# Mutational analysis of a minibinder against a NifU-like protein

The target was the nitrogen fixation NifU-like protein from Weissella soli.

Target sequence: MALSNLDLLYRQVLVEYSQHPHHYGELAKRTGMGQGANASCGDRIVINVLRAETGLIAEIGWVGQGCAIHQASASMMSDLLVQHSVSEGRALIDQFLQLVRGDTVVQDGLGETVLLAGVQQFPARLPCATQPWHVMRDLLDEEKEVHHGRN

Starting minibinder sequence: SEEERIRRRLIRGLLRAFERFKEELSRAEGVSKAVLMKDLRPVLVEYIKFVLRFGKLDPELAEAIRRFFEAAYGSEDKGEVLRRARDVMRRLRQ

Modelled complex:
């Protein structure tokens, strides 16, 4: 497909996130941490979370290396999830993962993360877009286990 | 029907995004690419939401949207961009 001005605008938005990532860095205090590496493209990420006593995700800080899509994905995910409860955040992660695979109807509440749906045209880039969300999902699932005690 | 309710909701979202873009552009002293990129993102988001749910648009509406993005990305003429935004909004209200 020939590039249109719409396609160029779309790519520029992703590049801007990779140049100026949101929530990049370590946290001074954290209550949870997760990490992952994508063997197929070499992306790596570490995500730290600070959960408030209210149960909300108060802060997210991530560090790592990756392509523009990976960095935009981590940024947009962090913007989306901050100030949500663990269960709300978990539901949003499921909705996002279904969206980028082309498996579902767009739900309200995903905000700018719908811009990542373009990875459907580039299956080799799907892991770049989804890895931060898988790491966060596993992190949030561990948070639930800690609050219910260990078995 | 539920399909009709979803369509109306997405059309309203797209209209609101065009209204905000038009207001912001009207206040700007020109059409710098940085300002346009910032103001176009919500429009792009709502457009993508609609296309993901319904795929094809009515051909005339699709062409109006294509012309809008073409002008907004490439034009230095604020009046042209505003005219094309108004044309899309008019078609969305039909």
């Amino acid at each position: 497909m020939a590039l249109s001005n719409l396609d160029l605008l779309y790519r520029q938005v992703l590049v801007e996130y990779s140049q100026h990532p949101h929530h990049y860095g370590e946290l001074a205090k954290r209550t949870g941490m997760g990490q992952g590496a994508n063997a197929s493209c070499g992306d790596r990420i570490v995500i730290n979370v600070l959960r408030a006593e209210t149960g909300l995700i108060a802060e997210i800080g991530w560090v790592g290396q990756g392509c523009a899509i990976h960095q935009a994905s981590a940024s947009m995910m962090s913007d989306l999830l901050v100030q949500h409860s663990v269960s709300e955040g978990r539901a949003l992660i499921d909705q996002f993962l279904q969206l980028v695979r082309g498996d579902t109807v767009v739900q309200d509440g995903l905000g700018e993360t719908v811009l990542l749906a373009g990875v459907q045209q580039f299956p080799a880039r799907l892991p770049c877009a989804t890895q931060p969300w898988h790491v966060m999902r596993d992190l949030l699932d561990e948070e639930k286990e800690v609050h219910h005690g260990r078995n | 029907s539920e399909e009709e309710r979803i369509r109306r909701r997405l059309i309203r979202g797209l209209l609101r995004a065009f209204e905000r873009f038009k207001e912001e552009l009207s206040r700007a002293e020109g059409v710098s690419k940085a300002v346009l990129m910032k103001d176009l993102r919500p429009v792009l988001v709502e457009y993508i939401k609609f296309v993901l749910r319904f795929g094809k648009l009515d051909p005339e509406l699709a062409e109006a949207i294509r012309r809008f993005f073409e002008a907004a990305y490439g034009s230095e003429d604020k009046g042209e961009v505003l005219r094309r935004a108004r044309d899309v909004m008019r078609r969305l209200r039909q």

All structures and outcomes described here were predicted computationally, and none was tested by experiment.

## Middle and end of binder helix 2

The first mutation, R41V, replaced a helix 2 arginine that lay against target Y17 and E112, forming a hydrogen bond to the former and a salt bridge with the latter. In this variant, the predicted interaction with the target was greatly weakened. No reliable binding pose emerged, possibly because valine has neither the reach nor the charge for those contacts. The starting design remained the parent sequence, the best design so far and the basis for the next variant.

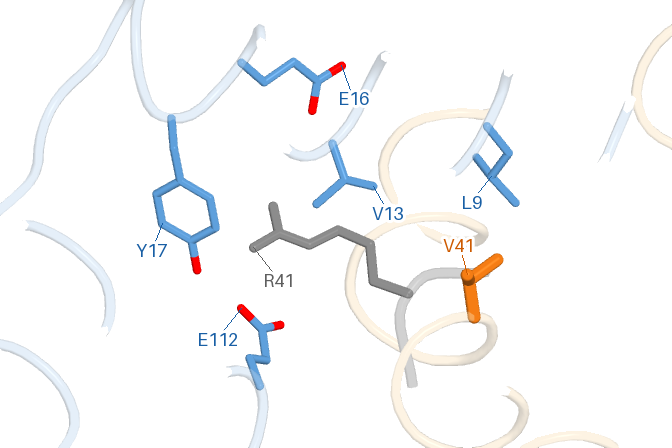
R41V overlaid on the parent pose near target V13, E16, Y17 and E112, with the old side chain gray, the new one orange and target residues blue. Each close-up shows one of several predicted models, with close polar atoms joined by dashes; the description keeps to bonds found in a majority of the models.

L57E changed a helix 2 leucine that had no consistent contact with the target. For this variant, the interface was predicted to bind better. The glutamate also made no lasting contact, while binder R41, V45 and K49 lost packing against target Y17, V114 and V106, respectively. The contacts did not explain the gain. L57E was carried forward.

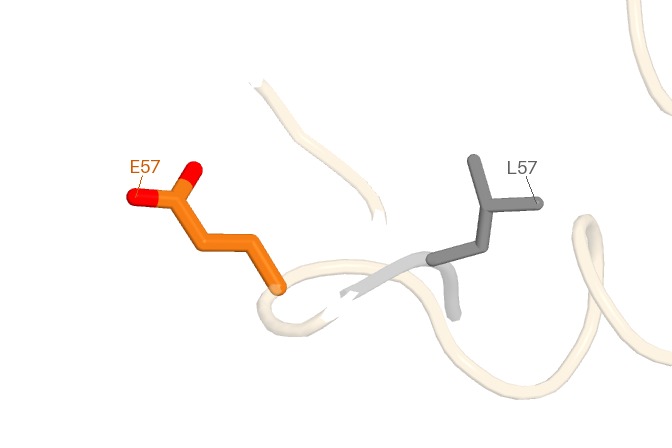
L57E, with the earlier binder overlaid on the new pose and no target residue near enough to draw.

V45H replaced a helix 2 valine that rested against target E112 and L115. Against the parent sequence, the variant was computed to be better. The histidine only grazed target L115, but binder L44 gained packing against target Y10 and V13, and binder R41 shifted its packing from target E112 to V13. The benefit may therefore have come from a better fit of neighboring residues. V45H joined the parent sequence.

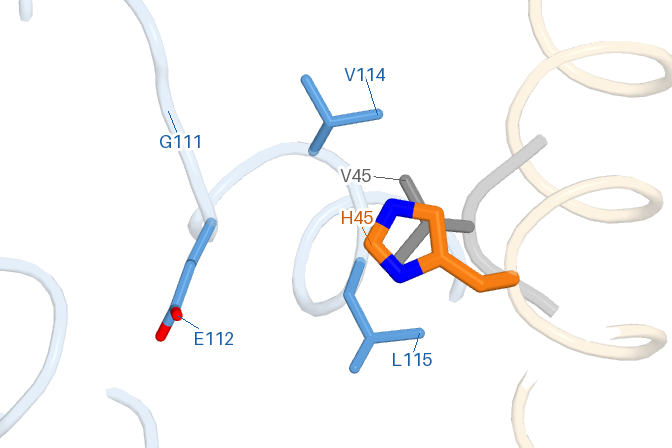
V45H beside target G111, E112, V114 and L115.

K49R and V51M were made together in helix 2, where K49 had brushed target Q107 and V114, and V51 had contacted target Q121. Introduced into the parent sequence, the pair produced a large loss in predicted binding. The binder could not be placed with confidence, and this variant alone could not assign the loss to either mutation. The pair was discarded.

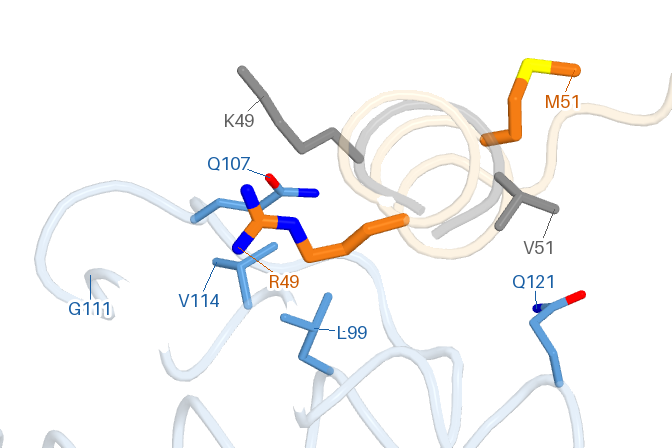
K49R and V51M overlaid on the parent pose near target Q107, V114 and Q121.

V51M was then examined alone, lengthening the side chain that met target Q121. In this variant, the modelled interaction was weakened, though less than with the pair. Methionine made only marginal contact with Q121, and binder E70 lost its hydrogen bonds to target S4 and the L6 backbone. Gains elsewhere, including a salt bridge from binder R41 to target E112, did not compensate. The longer residue may have shifted the binder, and valine was retained.

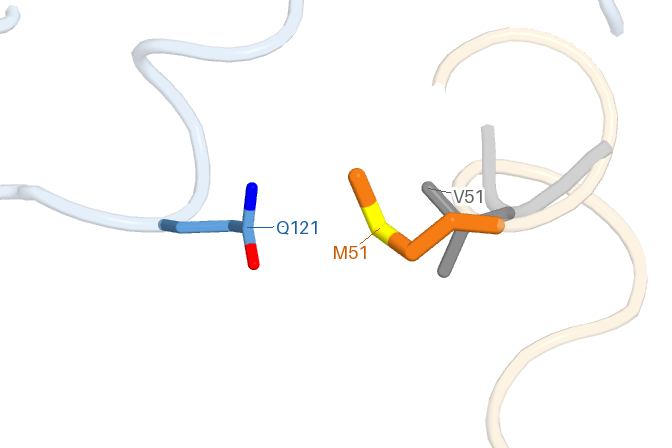
V51M beside target Q121.

## Binder helix 3, its adjoining loop and the face of helix 2

F69Y added a hydroxyl to a helix 3 phenylalanine that sat against target L6 and L9. For this variant, the interface was predicted to bind far worse. No dependable pose was found, and the mutation was dropped. A plausible reason was that two leucine side chains offer a buried hydroxyl no hydrogen bond partner.

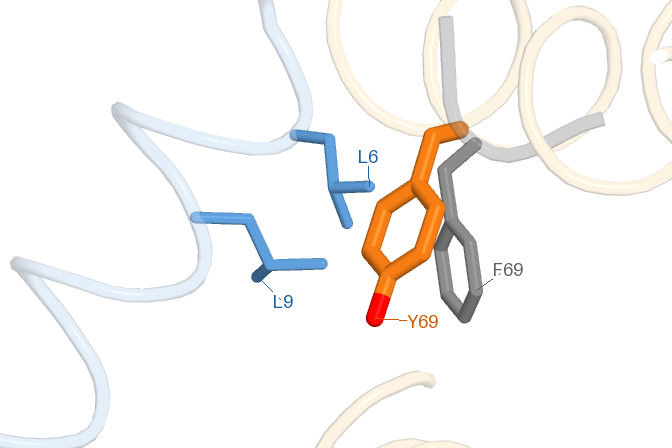
F69Y overlaid on the parent pose near target L6 and L9.

R41Y replaced the helix 2 arginine, which in the current parent sequence touched target V13 and formed a salt bridge with target E16. Relative to that parent, the variant was computed to be far worse. Its pose was uncertain, and arginine was kept. Together with R41V, this suggested that neither a small nonpolar residue nor a large aromatic one could replace a flexible positive charge near target E16 and E112.

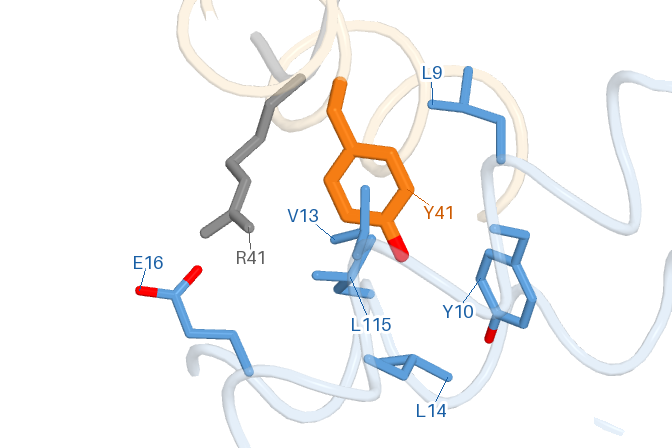
R41Y overlaid on the parent pose near target Y10, V13, E16 and L115.

F69W enlarged the helix 3 ring that contacted target L6 and L9. Introduced into the parent sequence, it produced a large predicted loss in binding. The complex had no well-defined arrangement, and the variant was set aside. Since tyrosine had also failed, the site probably suited the size and wholly nonpolar character of phenylalanine.

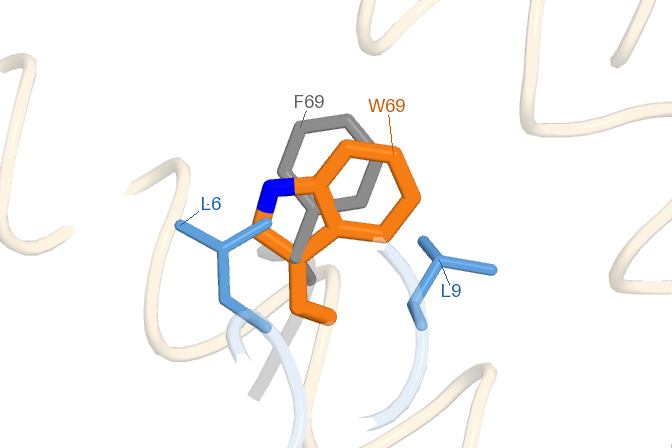
F69W overlaid on the parent pose near target L6 and L9.

R66Y exchanged a helix 3 arginine that leaned on target L6. In this variant, the predicted interaction was much weaker. No trustworthy pose was obtained, and R66 stayed. Arginine can lay its flexible aliphatic stem along a leucine while keeping its charge exposed, an arrangement that a rigid ring may have been unable to copy.

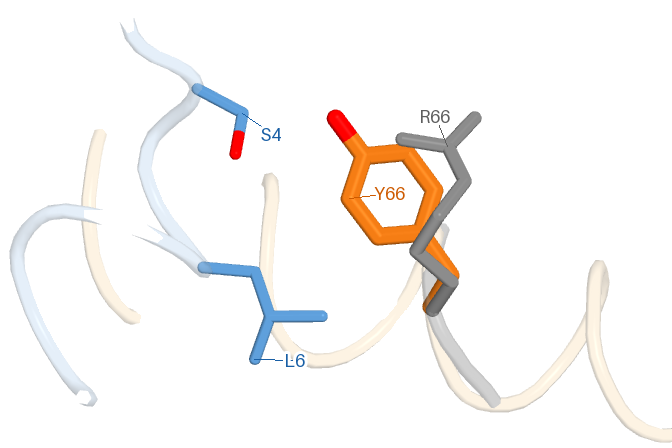
R66Y overlaid on the parent pose near target S4 and L6.

L44K placed a charge at a helix 2 position where leucine had nestled against target Y10 and V13. For this variant, the interface was predicted to bind far worse. The binder adopted a different pose, in which the lysine touched target L9 and formed salt bridges with target E16 and E112. The charge apparently favored these acids over the hydrophobic patch, and the new ion pairs did not make up for the original fit. Leucine was retained.

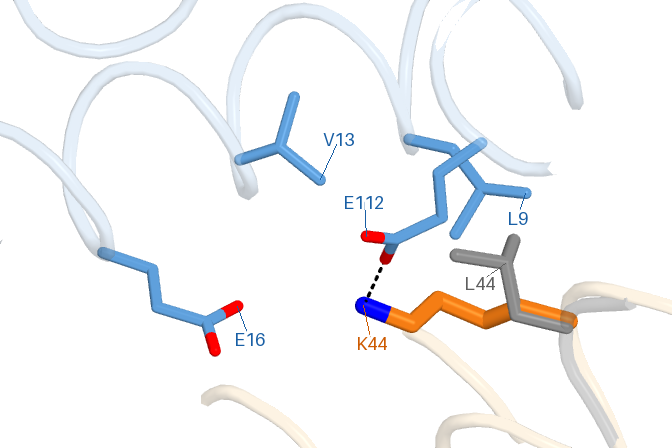
L44K near target L9, V13, E16 and E112, with the earlier binder overlaid on the new pose.

I48M and L52A were combined in helix 2, where I48 had contacted target L115 and G118, and L52 had covered target L99, A117 and Q120. Compared with the parent sequence, the computed result was far worse. The binding geometry was unresolved, and neither mutation was kept. Alanine may have left a gap, or methionine may have fitted poorly, but the two effects could not be separated.

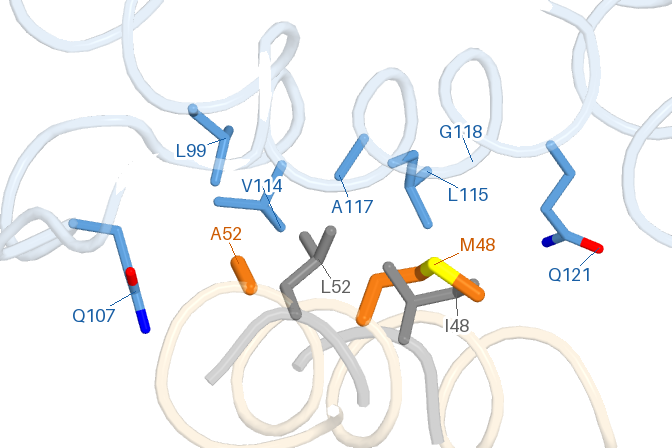
I48M and L52A near target L99, L115, A117 and G118.

Y73R altered a binder loop tyrosine that lay against target N5, L8 and L9 and made a backbone hydrogen bond to N5. Introduced into the parent sequence, it caused a large drop in predicted binding. No credible pose resulted, and the mutation was rejected. The broad ring probably covered the target leucines in a way that a charged side chain could not.

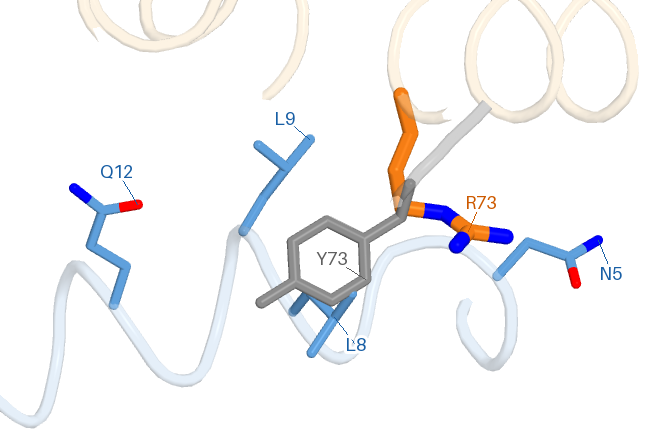
Y73R beside target N5, L8, L9 and Q12.

## Rim and center of the interface

D39F and K49R were made together in helix 2, where D39 had no persistent target contact and K49 only skimmed target Q107 and V114. In this variant, the predicted interaction was greatly strengthened. F39 likewise made no lasting contact, whereas R49 settled against both target residues and formed a backbone hydrogen bond to Q107. Salt bridges appeared from binder R9 to target D108 and from binder R41 to target E112, and binder H45 gained packing against E112.

The new contacts made R49 a plausible contributor, but K49R had also been part of the unfavorable pair with V51M, and D39F could have acted indirectly by removing a negative charge from the helix. Neither was tested alone, so the gain belonged to the pair. Both entered the parent sequence.

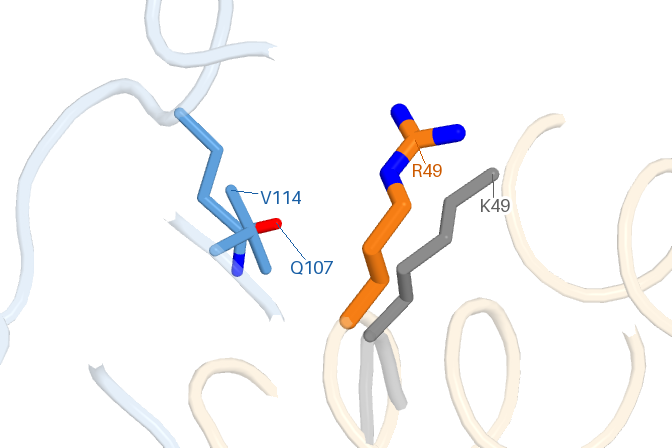
K49R beside target Q107 and V114.

R9F replaced the binder helix 1 arginine that now formed a salt bridge with target D108. For this variant, the interface was predicted to bind worse. Phenylalanine made no stable target contact, and binder H45 traded its packing on target E112 for contact with target V114 and a hydrogen bond to the G111 backbone. Loss of the charge pair was the simplest explanation, and R9 was kept.

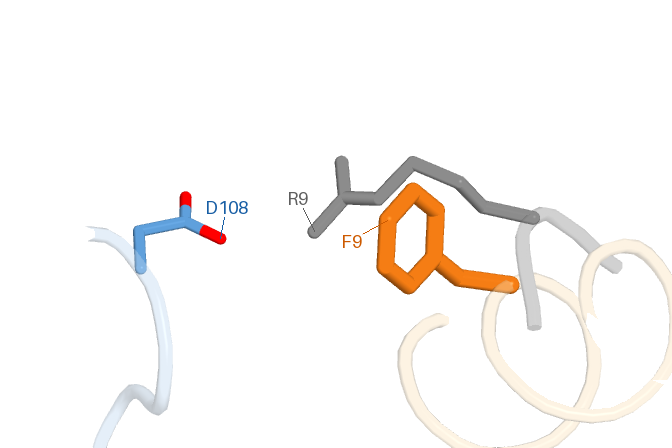
R9F near target D108.

V51H put a polar ring in place of the helix 2 valine that abutted target Q121. Against the parent sequence, the variant was computed to be far worse. Histidine still contacted Q121, but binder R9 lost its salt bridge with target D108, and binder M37 and L44 lost packing against target V13 and L9, respectively. As with methionine, extra bulk here seemed to disturb distant contacts. The mutation was not adopted.

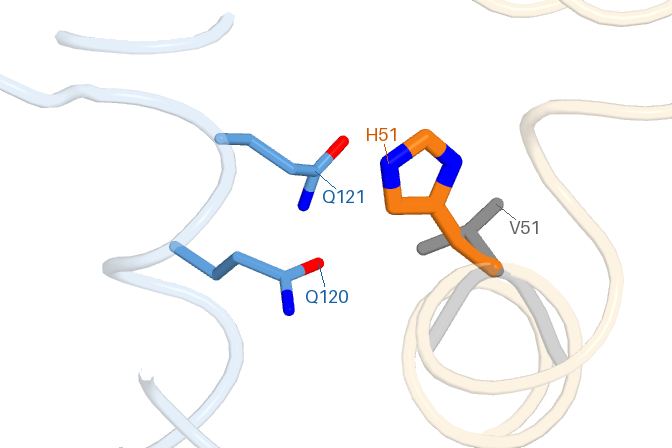
V51H beside target Q120 and Q121.

L40W enlarged a helix 2 leucine that touched target L9. Introduced into the parent sequence, it produced a large loss in modelled binding. The binder had no reliable placement, and L40 was retained. Target L9 was already surrounded by binder side chains, which probably left too little room for tryptophan.

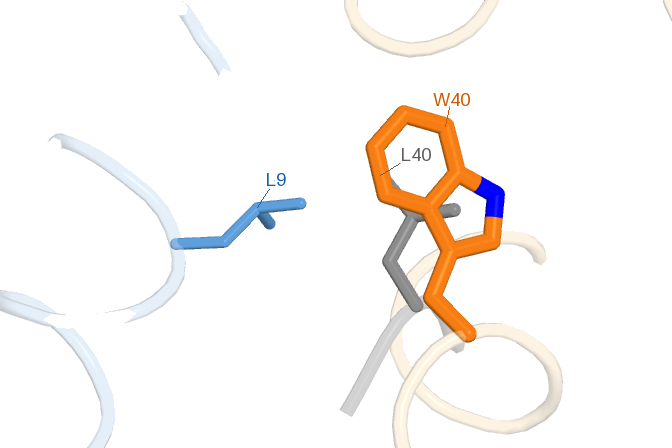
L40W overlaid on the parent pose near target L9.

E70Q neutralized a helix 3 glutamate that sat against target S4 and N5 and hydrogen bonded to both, as well as to the L6 backbone. In this variant, the predicted interaction was greatly weakened. Glutamine kept the hydrogen bonds but not the packing. Binder R53 gained contact with target V105, while binder R9, H45 and Y47 lost interactions with target D108, E112 and L6, respectively. The negative charge may have mattered because the start of a helix, here at target N5 and L6, carries a partial positive charge. Glutamate was kept.

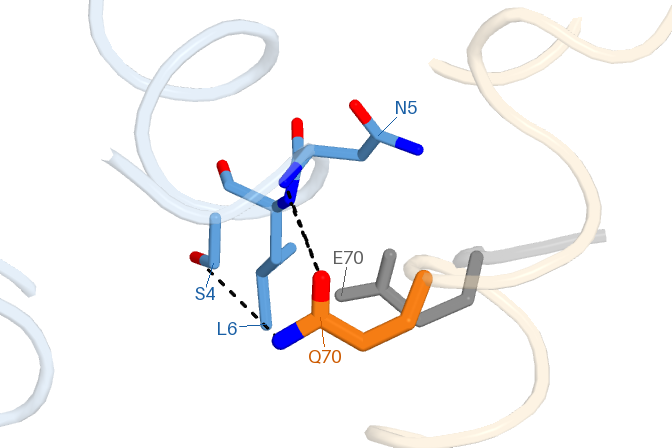
E70Q beside target S4, N5 and L6.

I48Q introduced an amide at a helix 2 position where isoleucine now contacted target Y10, V114, L115, G118 and F122. For this variant, the interface was predicted to bind worse. Glutamine hydrogen bonded to target Y10 and the V114 backbone, and binder R49 gained a salt bridge with target D108. However, contact with target G118 and F122 disappeared, and binder V51 and L52 lost their packing around target Q120 and Q121. The new polar bonds were probably worth less than the lost packing, and isoleucine was retained.

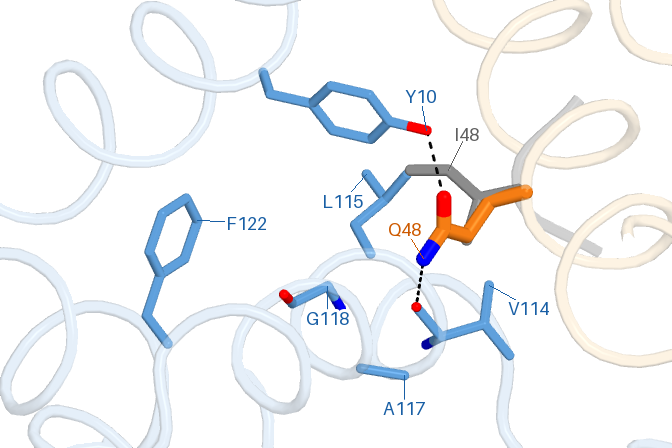
I48Q among target Y10, V114, L115, G118 and F122.

## The complete interface

The best design carried D39F, V45H, K49R and L57E. It was predicted to bind far better than the starting design, and its interface was modelled with confidence.

Final minibinder sequence: SEEERIRRRLIRGLLRAFERFKEELSRAEGVSKAVLMKFLRPVLHEYIRFVLRFGKEDPELAEAIRRFFEAAYGSEDKGEVLRRARDVMRRLRQ

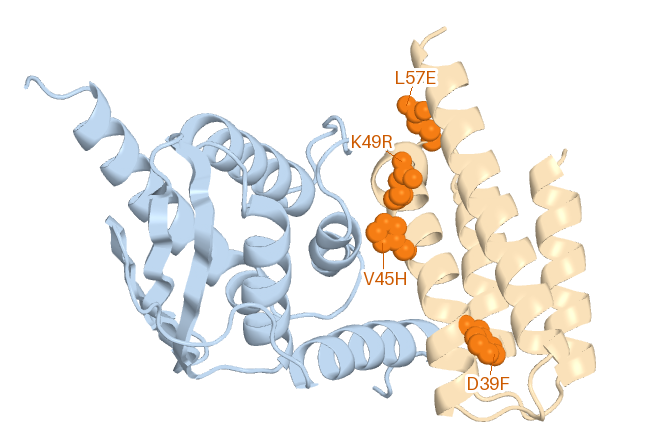
The final complex, with the target pale blue, the binder pale orange and the side chains that differ from the start shown as orange spheres.

The predictions favored a closely fitted hydrophobic center. On helix 2, this meant aliphatic residues at binder positions 40, 44 and 48, against the patch formed by target L9, Y10 and L115, and a compact valine at 51 beside target Q121. Binder M37 and L52 extended this surface, although their individual contributions were not tested. Target L6, L8 and L9 were best covered by phenylalanine at binder position 69 and tyrosine at 73.

Around this center, the predictions favored arginine at binder positions 41 and 9, facing target E112 and D108, and binder R66 and E70 at the start of the target's first helix. Histidine at binder position 45 and glutamate at 57 were also preferred, perhaps for indirect reasons, while F39 and R49 were supported only as a pair. The changes to avoid were added bulk at binder positions 40, 51 and 69, charged or polar side chains in place of L44 and I48, arginine in place of Y73, and removal of the charge at 9, 41, 66 or 70.